The target was the antitoxin SocA-like Panacea domain-containing protein from Enterococcus, possibly a single domain of it, with the sequence: MHKPKDVAKWFVANTDVASGSQITPLKIQKLLYYAQAWYLAIYNEPLMDTEFEAWAHGPVVPEVYHGLSDFKYNPVSISAEYFSDAEEVSCEQEVDLLQQIMDIYGIYDGKYLEKLTHQEDPWIQTRGDLPPEARCNEVISREVMKDFYRNMQGE

The starting design was a 69-residue minibinder: MVHLTPIEQYLYAYLSRKLKKKFGDLELSPETFLRILKSGQFAFAIFAASSDDEDDEDDYRAFFEELLR

Folding the sequences together gives this model.
């Protein structure tokens, strides 16, 4: 089980900026969310030792938000101080899932990924009746995440 | 023959269910689904299949009809 910064660094390292691809703090948050959600759905265990909160801009890991806040809307550098103590993700099963997440979701910018999470039950149910712009720090249940993505074929 | 990964199988079922609920006469093949993924249209396809906006319904239907052709 990894720290969220380990996985965030993996996504930054594996984004091909030379091709014009960019990875912003918002995009990192969404890629982290889908990595955790699909790992729960496929392998029945969390990839990361963290929780996601249902913020107005979709699911967020607060630690990562604060660690990358200086970048604002700009691309995150692999050399960021926040990553200096990050550990490598090298397990084949984990890397395979992260690569699939990058292939499926990595082609969208963070704003489109945010809109996608707004259509999915884990964020919706955790928000409840809150207005879309309201602040919210409620934790998205790992069981709700696992169940939604596992049951896509059956619902 | 088209092979879908486990994640792709779930996403295919999800988009197929939403498309069938909204446009019951349209069916999504695995081949067309992969084309939607590779072209970067999956997020828009989900939005289009999930929309309640009747003003844009003809445009969303045309989008899917072009993809399914």
């Amino acid at each position: 089980m990894h720290k969220p910064k380990d996985v965030a660094k993996w996504f930054v390292a594996n984004t091909d900026v030379a091709s014009g691809s960019q990875i912003t703090p918002l995009k990192i948050q969404k890629l982290l969310y889908y990595a955790q959600a699909w790992y729960l759905a496929i392998y029945n265990e969390p990839l990361m030792d963290t929780e996601f909160e249902a913020w107005a801009h979709g699911p967020v890991v607060p630690e990562v938000y604060h660690g990358l806040s200086d970048f604002k809307y700009n691309p995150v550098s692999i050399s960021a101080e926040y990553f200096s103590d990050a550990e490598e993700v090298s397990c084949e099963q984990e890397v395979d899932l992260l690569q699939q997440i990058m292939d499926i979701y990595g082609i969208y910018d963070g704003k489109y990924l945010e809109k996608l999470t707004h259509q999915e039950d884990p964020w919706i149910q955790t928000r409840g009746d809150l207005p879309p712009e309201a602040r919210c720090n409620e934790v998205i249940s790992r069981e709700v995440m696992k169940d939604f993505y596992r049951n896509m074929q059956g619902e | 023959m088209v092979h879908l990964t486990p994640i792709e199988q779930y996403l295919y079922a999800y988009l197929s269910r939403k498309l069938k609920k909204k446009f019951g006469d349209l069916e999504l093949s695995p081949e067309t689904f992969l084309r939607i993924l590779k072209s970067g249209q999956f997020a828009f396809a989900i939005f289009a299949a999930s929309s309640d906006d009747e003003d844009d319904e003809d445009d969303y239907r045309a989008f899917f009809e072009e993809l399914l052709r």

The site was largely helical. The binder's first helix lay against target Trp38, Ile42, Gln100, Ile104, Met152 and Gln153. Its second helix also touched Ile104, and its third reached target Tyr108, Tyr112, Lys115, Leu116 and Gln119. All structures and binding effects described here were predicted by computation, not measured.

Each mutant was compared with the reference, the best design up to that point.

The first mutant changed binder Ala13 to Glu and Phe42 to Val, and was predicted to be severely damaging. Ala13 had rested against target Gln153, while the backbone of Phe42 had hydrogen-bonded to target Tyr108. The mutant could not be placed reliably on the target, and neither mutation could be blamed alone.

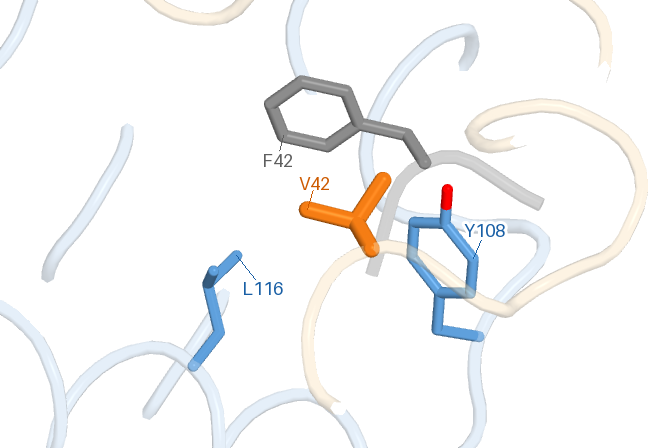
Binder Phe42 to Val near target Tyr108 and Leu116, with the old side chain gray, the new one orange and target residues blue. Throughout, dashed lines are the polar contacts of just the one model drawn; the text counts only contacts that most of the models share.

Changing Arg17 to Val and Leu37 to Arg was predicted to weaken binding greatly. Arg17 had hydrogen-bonded to the backbone of target Met152, which a valine side chain cannot do, and Leu37 had covered target Ile104, an unpromising neighbour for a charge. Either change might explain why no convincing complex emerged.

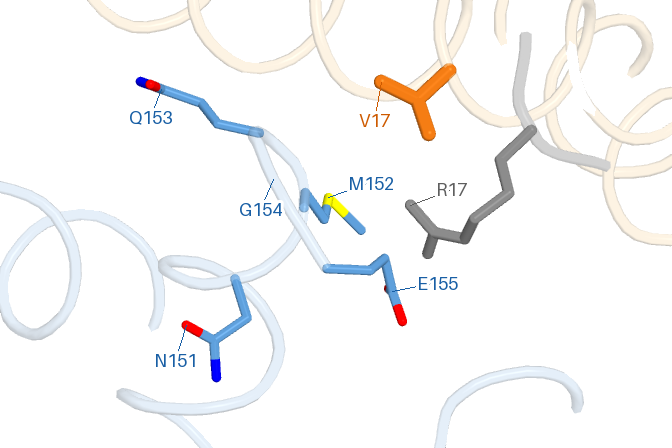
Binder Arg17 to Val beside target Asn151 through Glu155.

The single mutation Leu11 to His was far inferior by the score. From the first helix, leucine had contacted target Trp38, Ile104 and Met152. Histidine left the binding mode uncertain, probably because its polar ring suited this hydrophobic patch poorly.

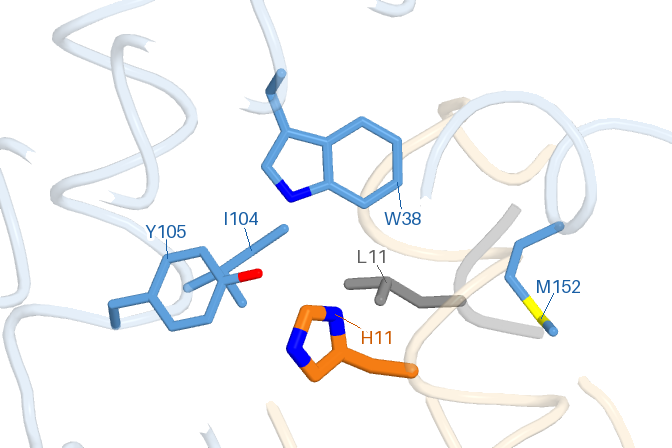
Binder Leu11 to His among target Trp38, Ile104, Tyr105 and Met152.

Pro6 to Ile was predicted to be advantageous, and this mutant became the reference. Proline, at the start of the first helix, had only grazed target Ile42, whereas isoleucine packed against it, plausibly burying more hydrophobic surface. The backbone of binder Ile7 gained a hydrogen bond to target Gln100, and binder Glu8 met target Ile104. In exchange, binder Ala43 and Ile46 lost their respective contacts with target Tyr108 and Leu116.

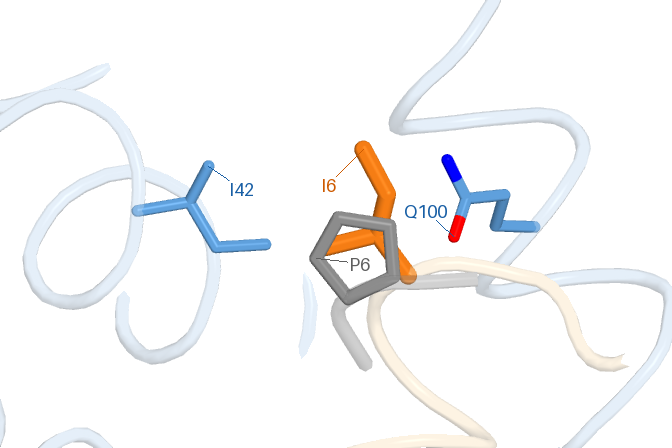
Binder Pro6 to Ile near target Ile42 and Gln100.

Thr5 to Asn together with Ile7 to Trp was predicted to be highly damaging. Thr5, in the opening loop, had hydrogen-bonded to target Gln100, and Ile7 had nestled among target Trp38, Ile42, Gln100, Ile101 and Ile104. No dependable arrangement was found for the mutant. Tryptophan may have been too bulky, although its effect was not separated from that of asparagine.

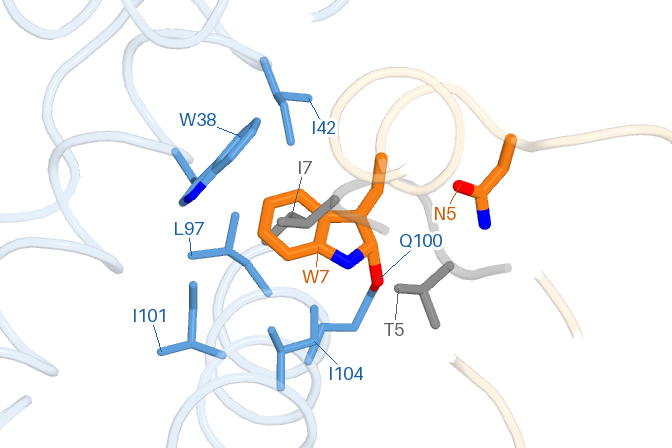
Binder Thr5 to Asn and Ile7 to Trp with target Trp38, Ile42, Gln100 and Ile104.

Leu11 to Tyr was predicted to be tolerated, without a gain, so leucine stayed. Tyrosine kept the contacts with target Trp38 and Met152, exchanged Ile104 for Tyr105, and hydrogen-bonded to target Tyr105 and Glu120. A larger side chain could apparently fit here if it preserved hydrophobic packing and found partners for its polar group.

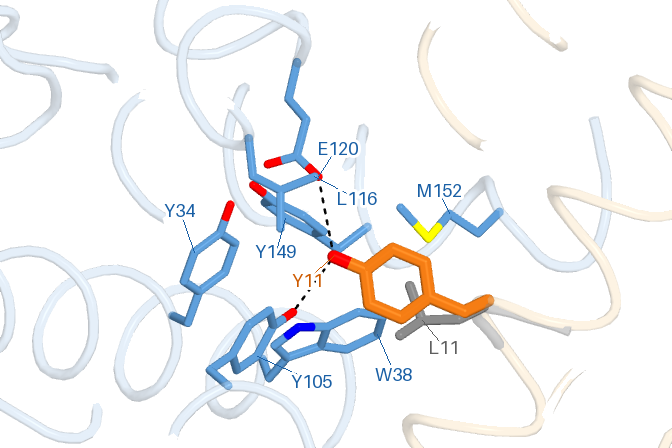
Binder Leu11 to Tyr among target Trp38, Tyr105, Glu120 and Met152.

Combining Leu11 to Asn with Phe42 to Ile gave a mutant far inferior by the score, with no well-defined complex. In the reference, Phe42 had only brushed target Leu116, while Leu11 had filled the patch by target Trp38. Given the histidine result, the small, polar asparagine was the likelier cause, though this pair could not establish it.

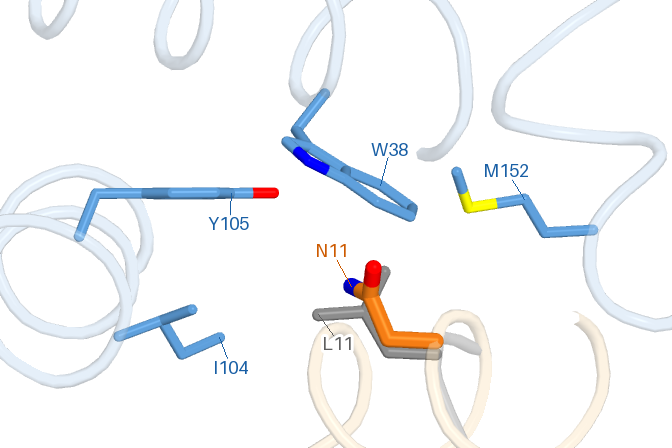
Binder Leu11 to Asn with target Trp38, Ile104, Tyr105 and Met152.

Ala13 to Leu with Leu37 to Phe was predicted to weaken binding. Leu13 still touched target Gln153, and Phe37, in the second helix, kept target Ile104 while adding packing against Tyr108. The contacts did not explain the decline, but showed that more contact need not mean a better design.

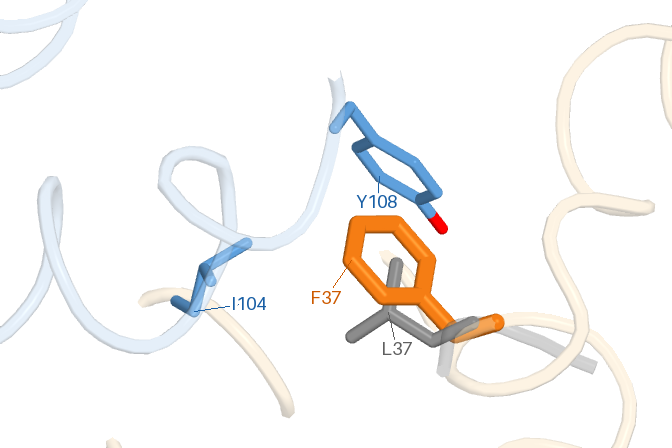
Binder Leu37 to Phe beside target Ile104 and Tyr108.

The mutant carrying Ile6 to His and Ile7 to Met was inferior by the score. Histidine only skimmed target Ile42. Methionine reached target Tyr105 but gave up Ile42 and Gln100, including the backbone hydrogen bond. Uncovering Ile42 from both positions was a plausible cost, although contacts also shifted elsewhere.

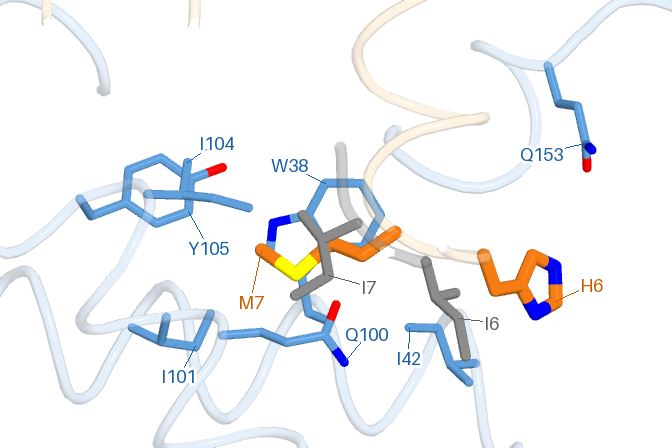
Binder Ile6 to His and Ile7 to Met with target Trp38, Ile42, Gln100 and Tyr105.

Tyr10 to Phe left predicted binding about the same and was not adopted. The ring, on the first helix, still lay against target Trp38, Arg150, Met152 and Gln153, losing only Tyr149. This suggested that the hydroxyl contributed little.

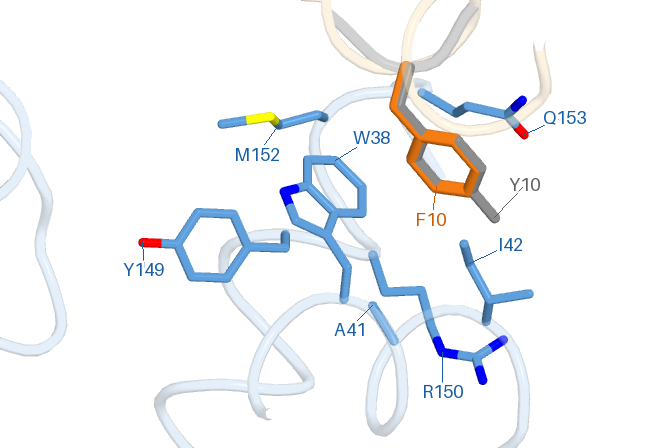
Binder Tyr10 to Phe near target Trp38, Tyr149, Arg150, Met152 and Gln153.

For Ile7 to Lys with Gly40 to Tyr, the prediction was much weaker binding, and the binder found no reliable position. Lysine would have brought a charge into the hydrophobic pocket by target Trp38 and Ile104. Gly40 had made glancing contact with target Tyr108 and Tyr112 from a loop, where a large ring might also have fitted poorly.

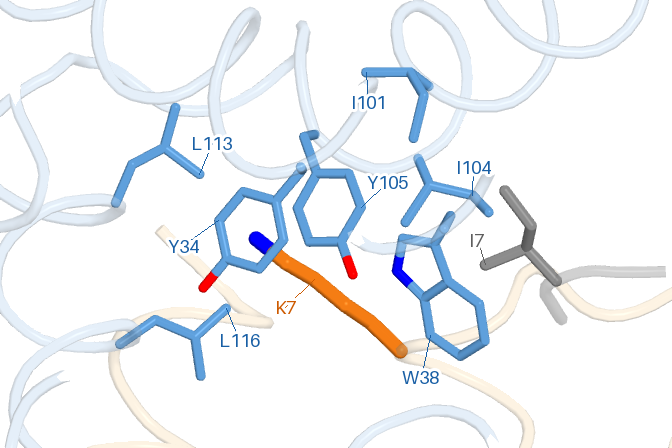
Binder Ile7 to Lys, superimposed on the reference pose, with target Trp38, Ile101, Ile104 and Tyr105.

Lys38 to Arg with Phe42 to Met was predicted to be neutral, and the reference stood. Arginine, like lysine, scarcely reached target Ile107. Methionine settled against target Tyr105 and Tyr108, as a flexible nonpolar chain readily can, but the pair brought no net benefit.

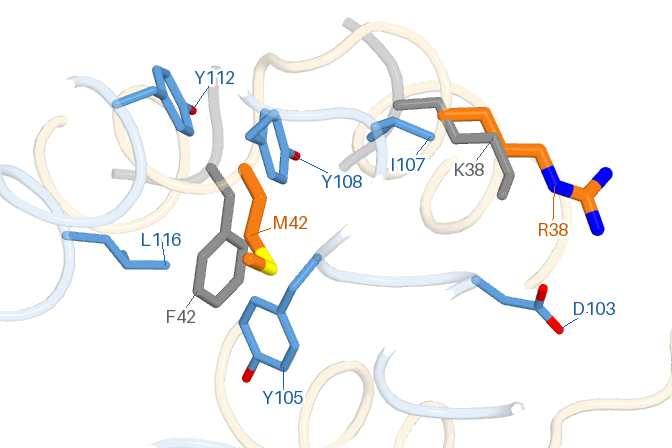
Binder Lys38 to Arg and Phe42 to Met near target Tyr105, Ile107 and Tyr108.

Glu8 to Trp with Ala13 to Ile was predicted to be strongly damaging. The two first-helix positions still touched target Ile104 and Gln153, respectively, so the contacts offered no explanation.

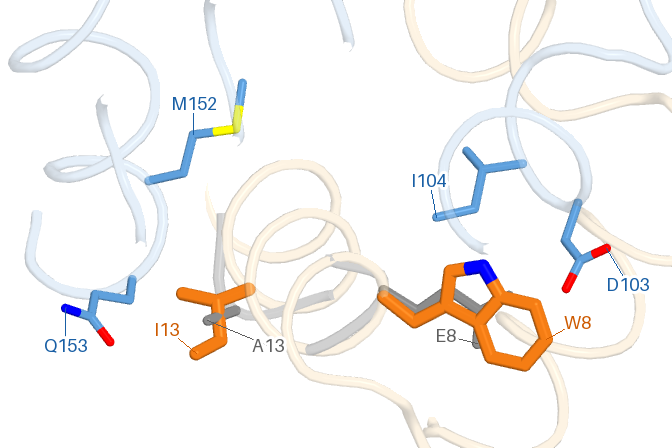
Binder Glu8 to Trp and Ala13 to Ile with target Asp103, Ile104, Met152 and Gln153.

Ala43 to Leu with Ile46 to Val, both in the third helix, was predicted to strengthen binding, and both mutations entered the reference. Alanine had touched only target Leu116. Leucine spanned target Tyr108, Tyr112, Leu113 and Leu116, and its backbone hydrogen-bonded to Tyr108. Position 46 went from no steady contact to a marginal one with Leu116. Binder Phe47 also gained target Tyr112 and Lys115, although binder Glu8 and Leu11 lost target Ile104 and Met152, respectively. Leucine's filling of a hydrophobic hollow was the likeliest explanation, but it was not tested alone.

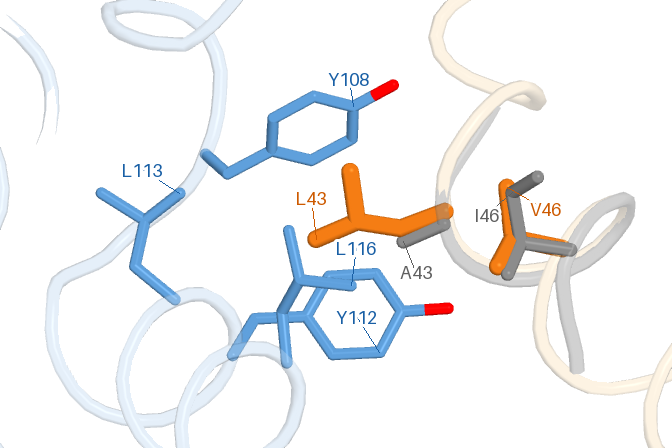
Binder Ala43 to Leu and Ile46 to Val, with the old binder superimposed on the new pose, beside target Tyr108, Tyr112, Leu113 and Leu116.

Ser50 to Asn with Phe64 to Leu was superior by the score and became the reference. Neither original residue had made steady contact with the target. Asn50, in the third helix, now hydrogen-bonded to target Gln119, perhaps because its amide reached farther than the serine hydroxyl. Binder Leu11 regained target Met152, and binder Phe44 traded a backbone hydrogen bond to target Tyr112 for packing. Leu64, in the fourth helix, remained off the interface, though an indirect contribution was possible.

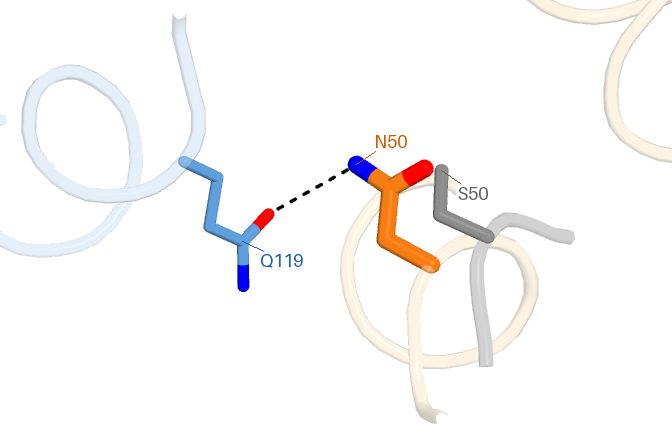
Binder Ser50 to Asn beside target Gln119.

Phe47 to Leu was predicted to be damaging. The ring had extended from the third helix across target Tyr112, Lys115, Leu116 and Gln119, whereas leucine retained only Gln119. Hydrophobicity alone seemed insufficient without the breadth of the ring.

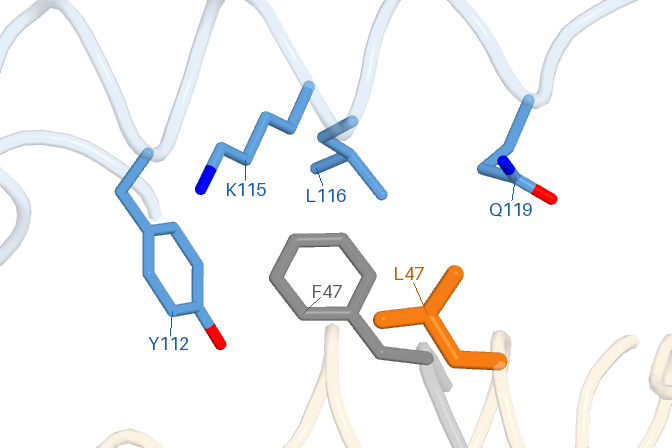
Binder Phe47 to Leu with target Tyr112, Lys115, Leu116 and Gln119.

Met1 to Gln with Phe44 to Ala was predicted to be tolerated, but offered no advantage and was not kept. Position 1 made no steady target contact in either form, and Ala44 lost most of the packing against target Tyr112. That contact therefore appeared dispensable.

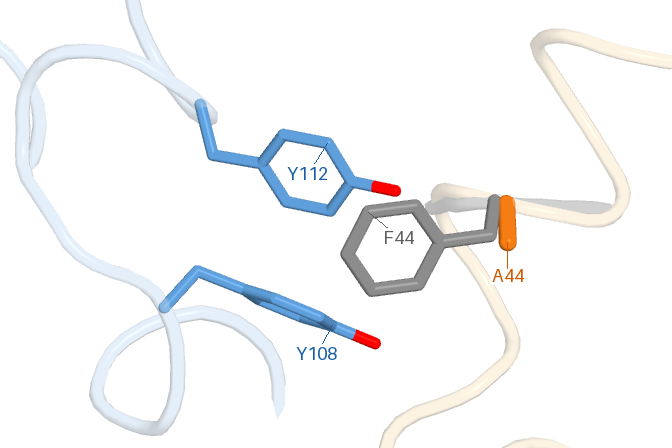
Binder Phe44 to Ala near target Tyr108 and Tyr112.

The best design overall carried Pro6 to Ile, Ala43 to Leu, Ile46 to Val, Ser50 to Asn and Phe64 to Leu. It was far superior to the start by the score, and its interface was predicted with confidence. Its sequence was: MVHLTIIEQYLYAYLSRKLKKKFGDLELSPETFLRILKSGQFLFAVFAANSDDEDDEDDYRAFLEELLR

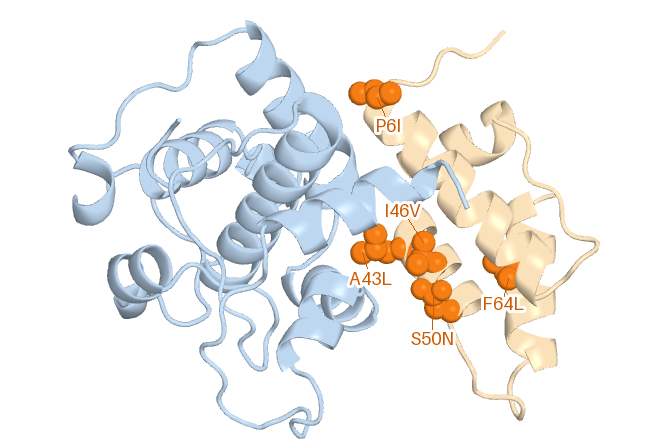
The whole final complex, with the target pale blue, the binder pale orange and side chains that differ from the start as orange spheres.

The predictions favored a binder that covered two hydrophobic patches. Around target Trp38, Ile42, Ile104 and Met152, they favored isoleucine at binder positions 6 and 7, tyrosine or phenylalanine at 10, and leucine or tyrosine at 11. Around target Tyr108, Tyr112 and Leu116, they favored a broad aromatic ring at binder position 47 and, on the evidence of paired mutations, leucine at 43. At the edges, binder Thr5, Arg17 and Asn50 supplied hydrogen bonds to target Gln100, the Met152 backbone and Gln119.

The clearest changes to avoid were histidine at binder position 11 and leucine at 47. Replacing Ile7 or Leu37, or enlarging Ala13, was also disfavored in every case tried, though always alongside another mutation.